# A nanobody against a MIZU-KUSSEI 1-like protein

The target was a MIZU-KUSSEI 1-like protein from the rosid group of flowering plants, possibly just one domain of it. The site lay along an exposed strand, flanked by other strand residues and by loops carrying charged side chains.

Target sequence: MLRIALECEKRSSNKMKLLDEPLWTMYCNGKKTGYGVKREATAEDLQVMELLKPVSMGAGVLPGNAETEGVEGELAYMRAFFERVVGSKDSETFYMLSPEGNNGPELTIFFVRV

Starting nanobody: QVQLVESGGGLVQAGGSLRLSCAASGRTSIIYVMGWFRQAPGKEREFVAAILRDGGNTYYADSVKGRFTISRDNAKNTVYLQMNSLKPEDTAVYYCAALSNGFFIPTTVSSWNYWGQGTQVTVSS

A model of the two together, with the target as the first chain:
């Protein structure tokens, strides 16, 4: 079970939607591991998404781009369905759905103002 | 494909200031995050600060927040670390690092794509 928590600051007056917050501290199973970055998709991001379009669920590795000098190596990916649960204006949770409902979620992502 | 070169390290007395620079060269268009780590003698390399190429958002370790400022000059592909109010515990080799994918800014060393050779900062009492 992997639990990722993204925490942002709670302010006395905040009209911004939770998922639009720009500054996130990331915890993995309770340990601070970094920061979340809100950014727009790049042309490269969109090309990867188009390449993965036939994959509805699963994990794998995409080969490096042969046209790109100094190949970055392989790109690992995972696609899955998530159930979004809104707890409040300050809390949303995404639970990874298991195929056919076999096990409980293997990945849970929390977004929370603290 | 990307080379990072630090400069500006040296010896400084406690309470003093230093400014580190890190110049990036090569395929710099793929770099979305630049930052600094440091390694004190006998300790693991630790995250210090990071800055996004776009938007300019900055992130700091708790131990340096309020004393260190990261900034950048995109025209020169250079990031700076202004270190003020230096303490003996800031003594370390400071490493510039870069990420080619900017979705996350991890604090773990193994997650960063490119590294400089490091520059020594020594803070004497």
């Amino acid at each position: 079970m992997l639990r990722i928590a993204l925490e942002c600051e709670k302010r006395s007056s905040n009209k911004m939607k939770l998922l639009d917050e720009p500054l996130w501290t990331m915890y993995c199973n309770g340990k601070k591991t970094g920061y979340g970055v809100k950014r727009e998709a790049t042309a490269e991001d969109l090309q990867v998404m188009e390449l993965l379009k036939p994959v509805s669920m699963g994990a794998g590795v995409l080969p490096g781009n042969a046209e790109t000098e100094g190949v970055e190596g392989e790109l690992a990916y995972m696609r899955a369905f998530f159930e979004r649960v809104v707890g409040s204006k300050d809390s949303e949770t995404f639970y990874m759905l298991s195929p056919e409902g076999n096990n409980g979620p293997e990945l849970t992502i929390f977004f929370v103002r603290v | 494909q990307v080379q990072l070169v630090e400069s500006g390290g040296g010896l400084v007395q406690a309470g003093g200031s230093l400014r580190l620079s890190c110049a990036a060269s090569g395929r710099t268009s793929i770099i979305y995050v630049m930052g600094w780590f440091r390694q004190a003698p006998g300790k693991e390399r630790e995250f210090v600060a990071a800055i996004l190429r776009d938007g300019g958002n900055t992130y700091y370790a708790d131990s340096v927040k309020g004393r260190f400022t990261i900034s950048r000059d995109n025209a020169k592909n250079t990031v700076y670390l202004q270190m003020n109010s230096l303490k003996p515990e800031d003594t370390a080799v400071y490493y510039c690092a870069a990420l080619s994918n900017g979705f996350f800014i991890p604090t773990t060393v193994s997650s960063w794509n490119y590294w400089g050779q490091g520059t020594q900062v020594t803070v004497s009492s």

Nothing was measured in the lab: all structures and binding effects were computational predictions. Residues are numbered sequentially along each chain, without an antibody numbering scheme.

The nanobody's CDR3 loop ran beside the target strand from Lys32 to Val37, with binder residues Phe103, Ile105 and Thr107 making backbone hydrogen bonds to target Val37, Tyr35 and Thr33, respectively. From the framework and CDR2, Phe47, Tyr59 and Tyr60 gathered around target Tyr35, while Leu52 touched target Val37. Each step mutated the running best, initially this starting design.

## The middle of CDR3

Given Ile105Leu/Pro106Gly, affinity for the target was predicted to decrease. Binder Ile105 had rested against target Tyr35 and Val37, while Pro106 only grazed target Thr33 and Gly34. The variant had no reliable docked structure to inspect. Leucine branches differently from isoleucine and glycine frees a backbone that proline restrains, so either could have been responsible.

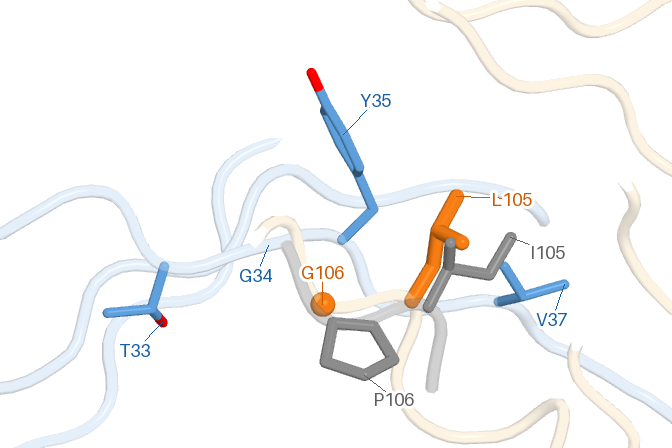
Ile105Leu/Pro106Gly beside target Thr33, Gly34, Tyr35 and Val37, with old side chains in gray, new ones in orange and target residues in blue. Only one of the repeated predictions is pictured each time, with dashes for its possible hydrogen bonds; the text goes by what most predictions agree on, which may be fewer bonds.

With Ile105Val/Pro106Leu in place, modelled binding was weaker than for the running best, and the placement of the nanobody was again uncertain. Valine keeps isoleucine's strand-friendly branching but offers one carbon less to target Tyr35 and Val37. The simultaneous loss of proline left the cause open.

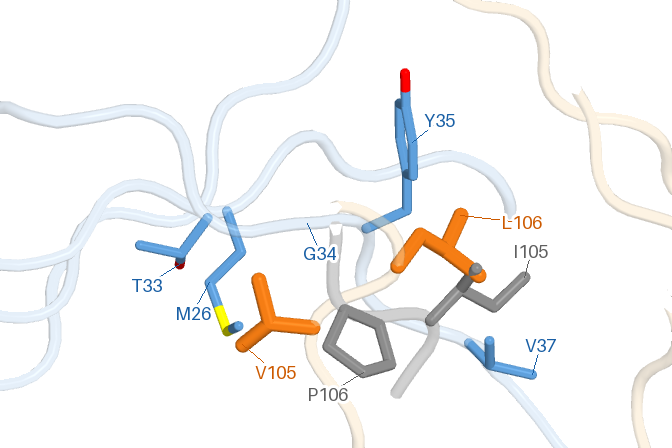
Ile105Val/Pro106Leu laid onto the earlier design's pose, near target Met26, Thr33, Gly34, Tyr35 and Val37.

For Phe104Gln, the prediction was that binding worsened. The binder's phenyl ring had lain against target Met26, and no dependable complex emerged without it. Methionine pairs well with aromatic rings, and a flexible, polar glutamine was probably a poor substitute.

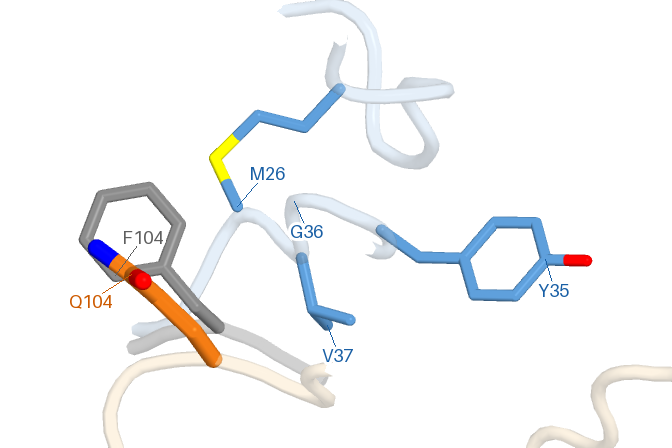
Phe104Gln with target Met26, Tyr35, Gly36 and Val37.

Tyr32Leu/Pro106Thr probably left the binder holding the target less tightly. Binder Tyr32, in CDR1, had made no lasting contact and Pro106 hardly any, yet the variant could not be placed with confidence. A change in loop shape was possible, but the contacts offered no explanation. The starting design remained the running best.

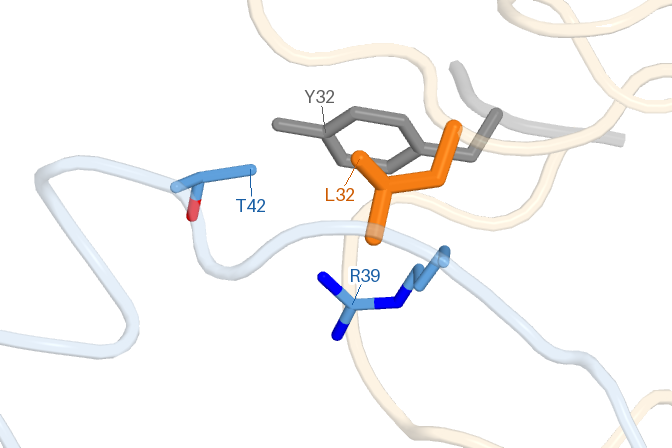
Tyr32Leu with target Arg39 and Thr42.

## Along the strand and its neighboring loops

Once Ser100Arg/Phe103Trp was in the sequence, predicted affinity was higher. Binder Ser100 had made no steady contact, whereas arginine reached out to hydrogen-bond with the backbone of target Glu72. Trp103 kept the backbone bond to target Val37 and the packing on Arg39, and its larger ring also reached target Ala41 and Asp45. Either gain could have mattered, and both mutations were carried forward.

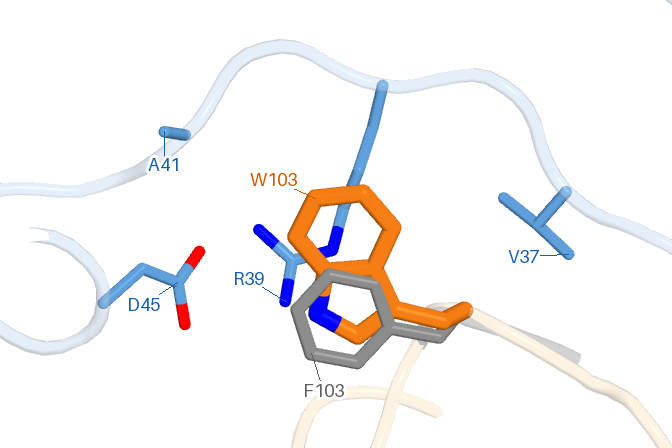
Phe103Trp with target Val37, Arg39, Ala41 and Asp45.

The next step examined Tyr32Thr/Thr107Arg, which diminished computed binding. Binder position 32 stayed clear of the target. Arg107 retained the backbone pairing with target Thr33 and packed on Thr33 and Gly34, but it gave up threonine's side-chain hydrogen bond and brought a positive charge close to target Lys32. Binder Arg100 also lost its bond to target Glu72. Charge repulsion was a plausible cause, though the two mutations were not separated.

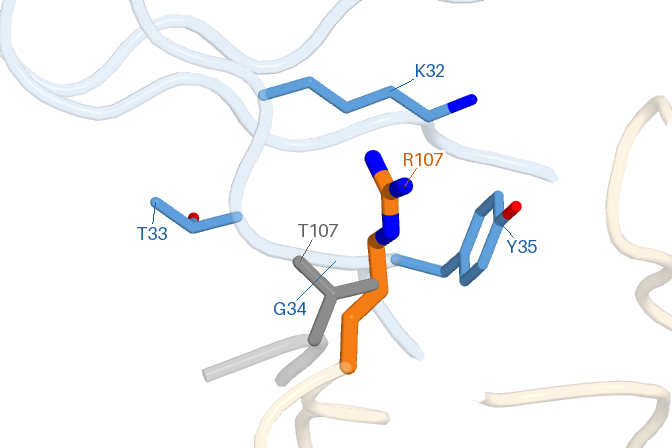
Thr107Arg with target Lys32, Thr33, Gly34 and Tyr35.

In the case of Ile105Gln, affinity was expected to fall sharply, and no trustworthy pose was found. This single mutation put the large loss squarely on binder position 105. Isoleucine had both paired with the backbone of target Tyr35 and covered the side chains of Tyr35 and Val37. Glutamine could in principle make the same backbone bond, so the likelier problem was a polar amide on a greasy patch.

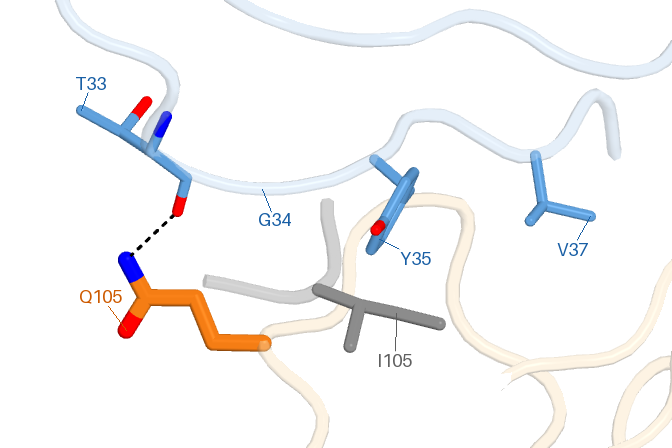
Ile105Gln with target Thr33, Gly34, Tyr35 and Val37.

With Arg100Tyr/Tyr114Trp in place, predicted binding was about the same as for the running best. Binder Tyr100 traded the hydrogen bond to target Glu72 for packing on Thr68. Trp114 settled against target Val71, where tyrosine had only brushed Glu72, and binder Arg27 gained a salt bridge with target Glu69. These new contacts along the loop brought no net benefit, and the pair was not kept.

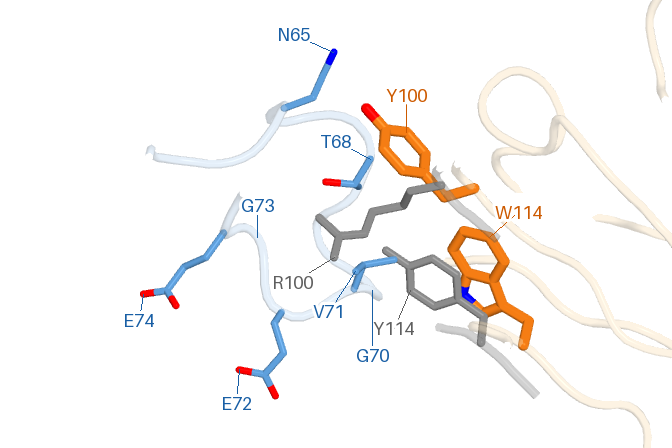
Arg100Tyr/Tyr114Trp beside the target stretch from Asn65 to Glu74, including Thr68, Val71 and Glu72.

When it came to Arg100His/Ile105Ser, modelled binding worsened greatly, with no credible arrangement of the two proteins. Histidine is shorter than the arginine that had reached target Glu72, and serine is too small and polar to cover target Tyr35 and Val37. The preceding two steps made position 105 the stronger suspect.

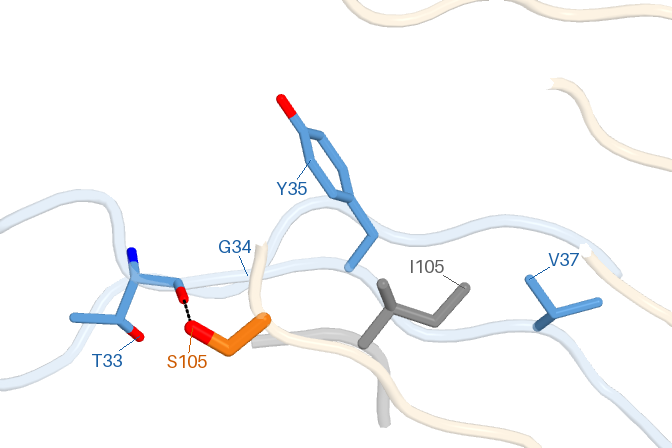
Ile105Ser with target Thr33, Gly34, Tyr35 and Val37.

Phe104Ser/Ile105Gln probably left the binder gripping the target far less tightly, and its docking was unresolved. In the running best, binder Phe104 spread across target Met26, Thr33, Gly34 and Tyr35, so this pair stripped out neighboring hydrophobic side chains at the center of the interface. Ile105Gln had been severely damaging alone, which left the serine's share unknown.

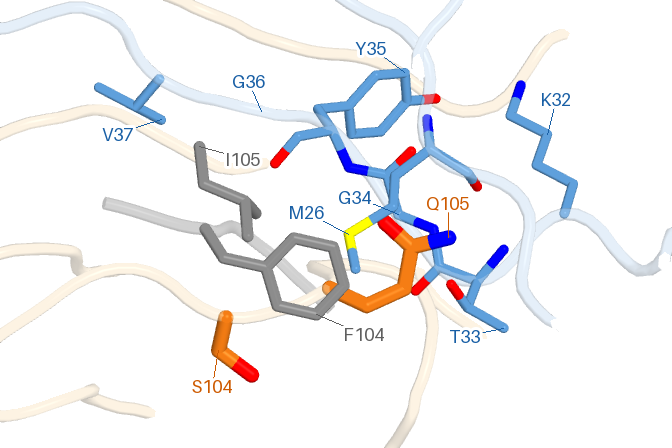
Phe104Ser/Ile105Gln laid onto the earlier design's pose, with target Met26 and the strand from Lys32 to Val37.

## CDR2 and the flanks of CDR3

Once Tyr59Glu/Ile105Val was introduced, computed affinity was lower. Binder Tyr59 and Ile105 had both leaned on target Tyr35, and the variant gave no convincing complex. Putting a charge beside that ring while trimming the isoleucine may have weakened the same hydrophobic cluster twice over. The design carrying Ser100Arg/Phe103Trp remained the running best.

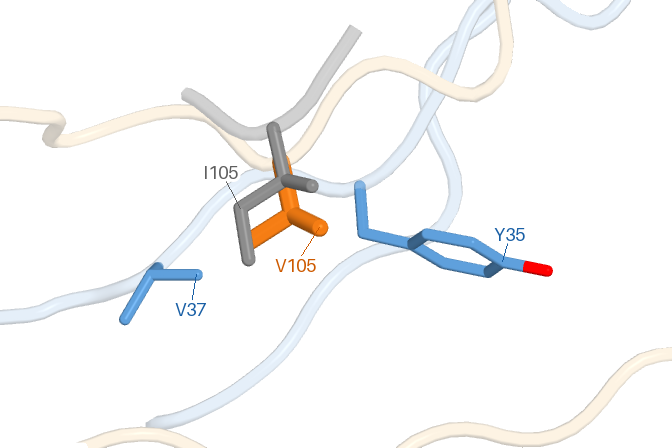
Ile105Val with target Tyr35 and Val37.

Here the pair was Tyr59Val/Ser111Leu, and predicted binding was enhanced. Binder Val59 packed against target Leu23 as well as Tyr35, whereas the running best's tyrosine had touched only Tyr35. Neither serine nor leucine at binder position 111 made lasting contact. A compact nonpolar side chain may have suited this corner, although an indirect effect of Leu111 could not be excluded. Both were carried forward.

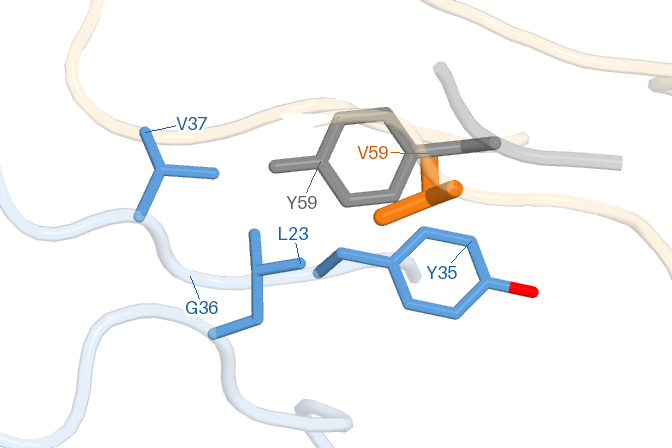
Tyr59Val with target Leu23, Tyr35, Gly36 and Val37.

Following Val109Ala, affinity was predicted to increase, and the variant became the running best. This CDR3 position had no steady hold on the target before or after, so contacts did not explain the gain. The smaller side chain may have let the loop settle differently.

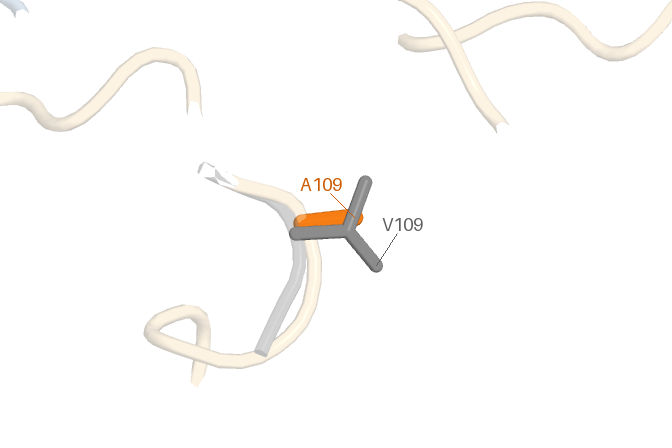
Val109Ala, with no target residue close enough to be drawn.

With Gly55Ser in place, expected binding was about the same as for the running best. Neither residue at this CDR2 position engaged the target, and the loop apparently tolerated a small side chain. Glycine was retained.

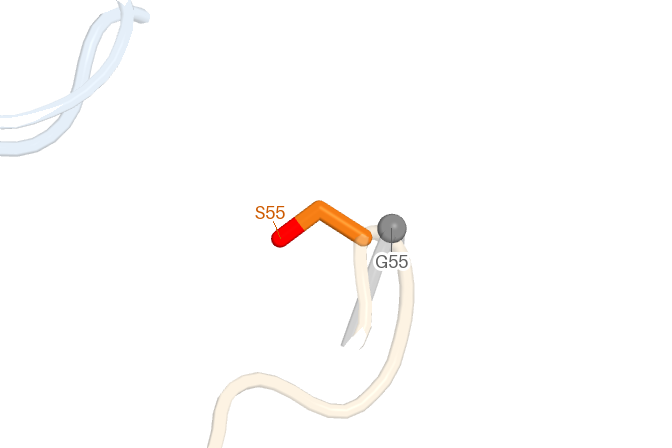
Gly55Ser, with no target residue near enough to be shown.

As for Arg100Thr, modelled binding held roughly level. Binder Arg100 by then rested on target Thr68, and threonine gave up that contact without making another. The arginine stayed, but it seemed to contribute little in this design, echoing the earlier swap to tyrosine.

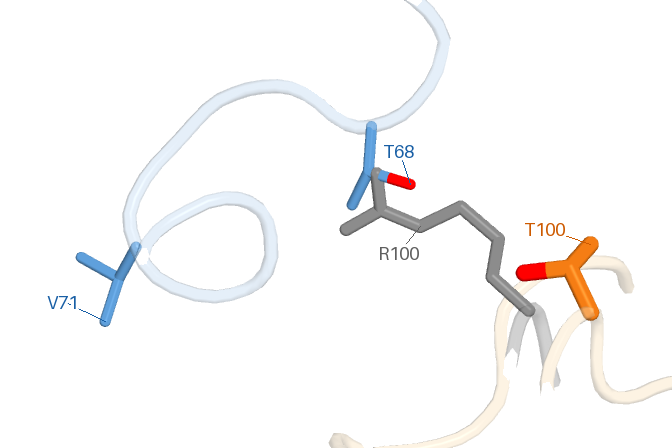
Arg100Thr with target Thr68 and Val71.

Gly102Asp/Thr107Leu probably left the binder holding the target more tightly. Binder Gly102 had scarcely met target Val37 and Arg39, while aspartate formed a salt bridge with Arg39. Leu107 lost threonine's side-chain hydrogen bond but kept the backbone pairing with target Thr33, and it packed along Lys32, Thr33 and Gly34. Unlike arginine, leucine could lie beside the lysine without repelling it. Both mutations made chemical sense and were kept, though neither was tested alone.

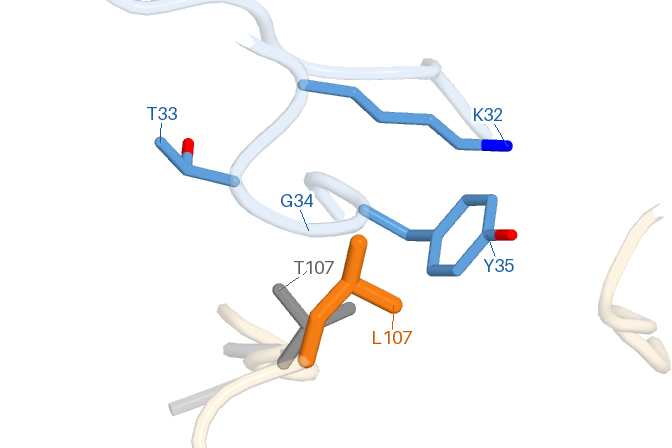
Thr107Leu with target Lys32, Thr33, Gly34 and Tyr35.

## The whole interface

That variant was the overall best, carrying Tyr59Val/Ser100Arg/Gly102Asp/Phe103Trp/Thr107Leu/Val109Ala/Ser111Leu. It was predicted to bind far better than the starting design, with moderate confidence in the modelled interface.

Final nanobody: QVQLVESGGGLVQAGGSLRLSCAASGRTSIIYVMGWFRQAPGKEREFVAAILRDGGNTVYADSVKGRFTISRDNAKNTVYLQMNSLKPEDTAVYYCAALRNDWFIPLTASLWNYWGQGTQVTVSS

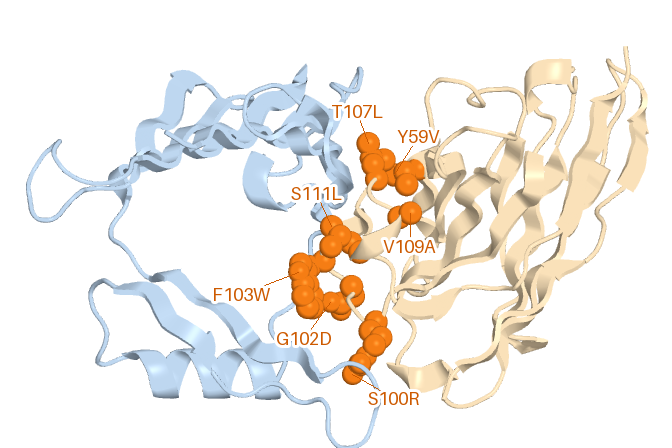
The whole final complex, with the target in pale blue, the binder in pale orange and side chains that differ from the start as orange spheres.

The predictions favored a CDR3 that paired its backbone with target Thr33, Tyr35 and Val37 through binder positions 107, 105 and 103. At the center, they favored isoleucine at 105 against target Tyr35 and Val37, and phenylalanine at 104 over target Met26. Binder Phe47, Leu52 and a nonpolar residue such as valine at 59 completed the hydrophobic cluster.

Toward the ends of the strand, the preferred designs had tryptophan at 103 and an acid at 102 facing target Arg39, and an uncharged leucine at 107 beside target Lys32, though each arrived with another mutation. Alanine was preferred to valine at 109, away from the target. Position 100 was permissive, even though its arginine ended in a salt bridge with target Glu69.

The clearest thing to avoid was a polar side chain at 104 or 105. On the less direct evidence of paired mutations, the predictions also argued against a positive charge at 107, an acid at 59, and replacing binder Pro106 or Tyr32.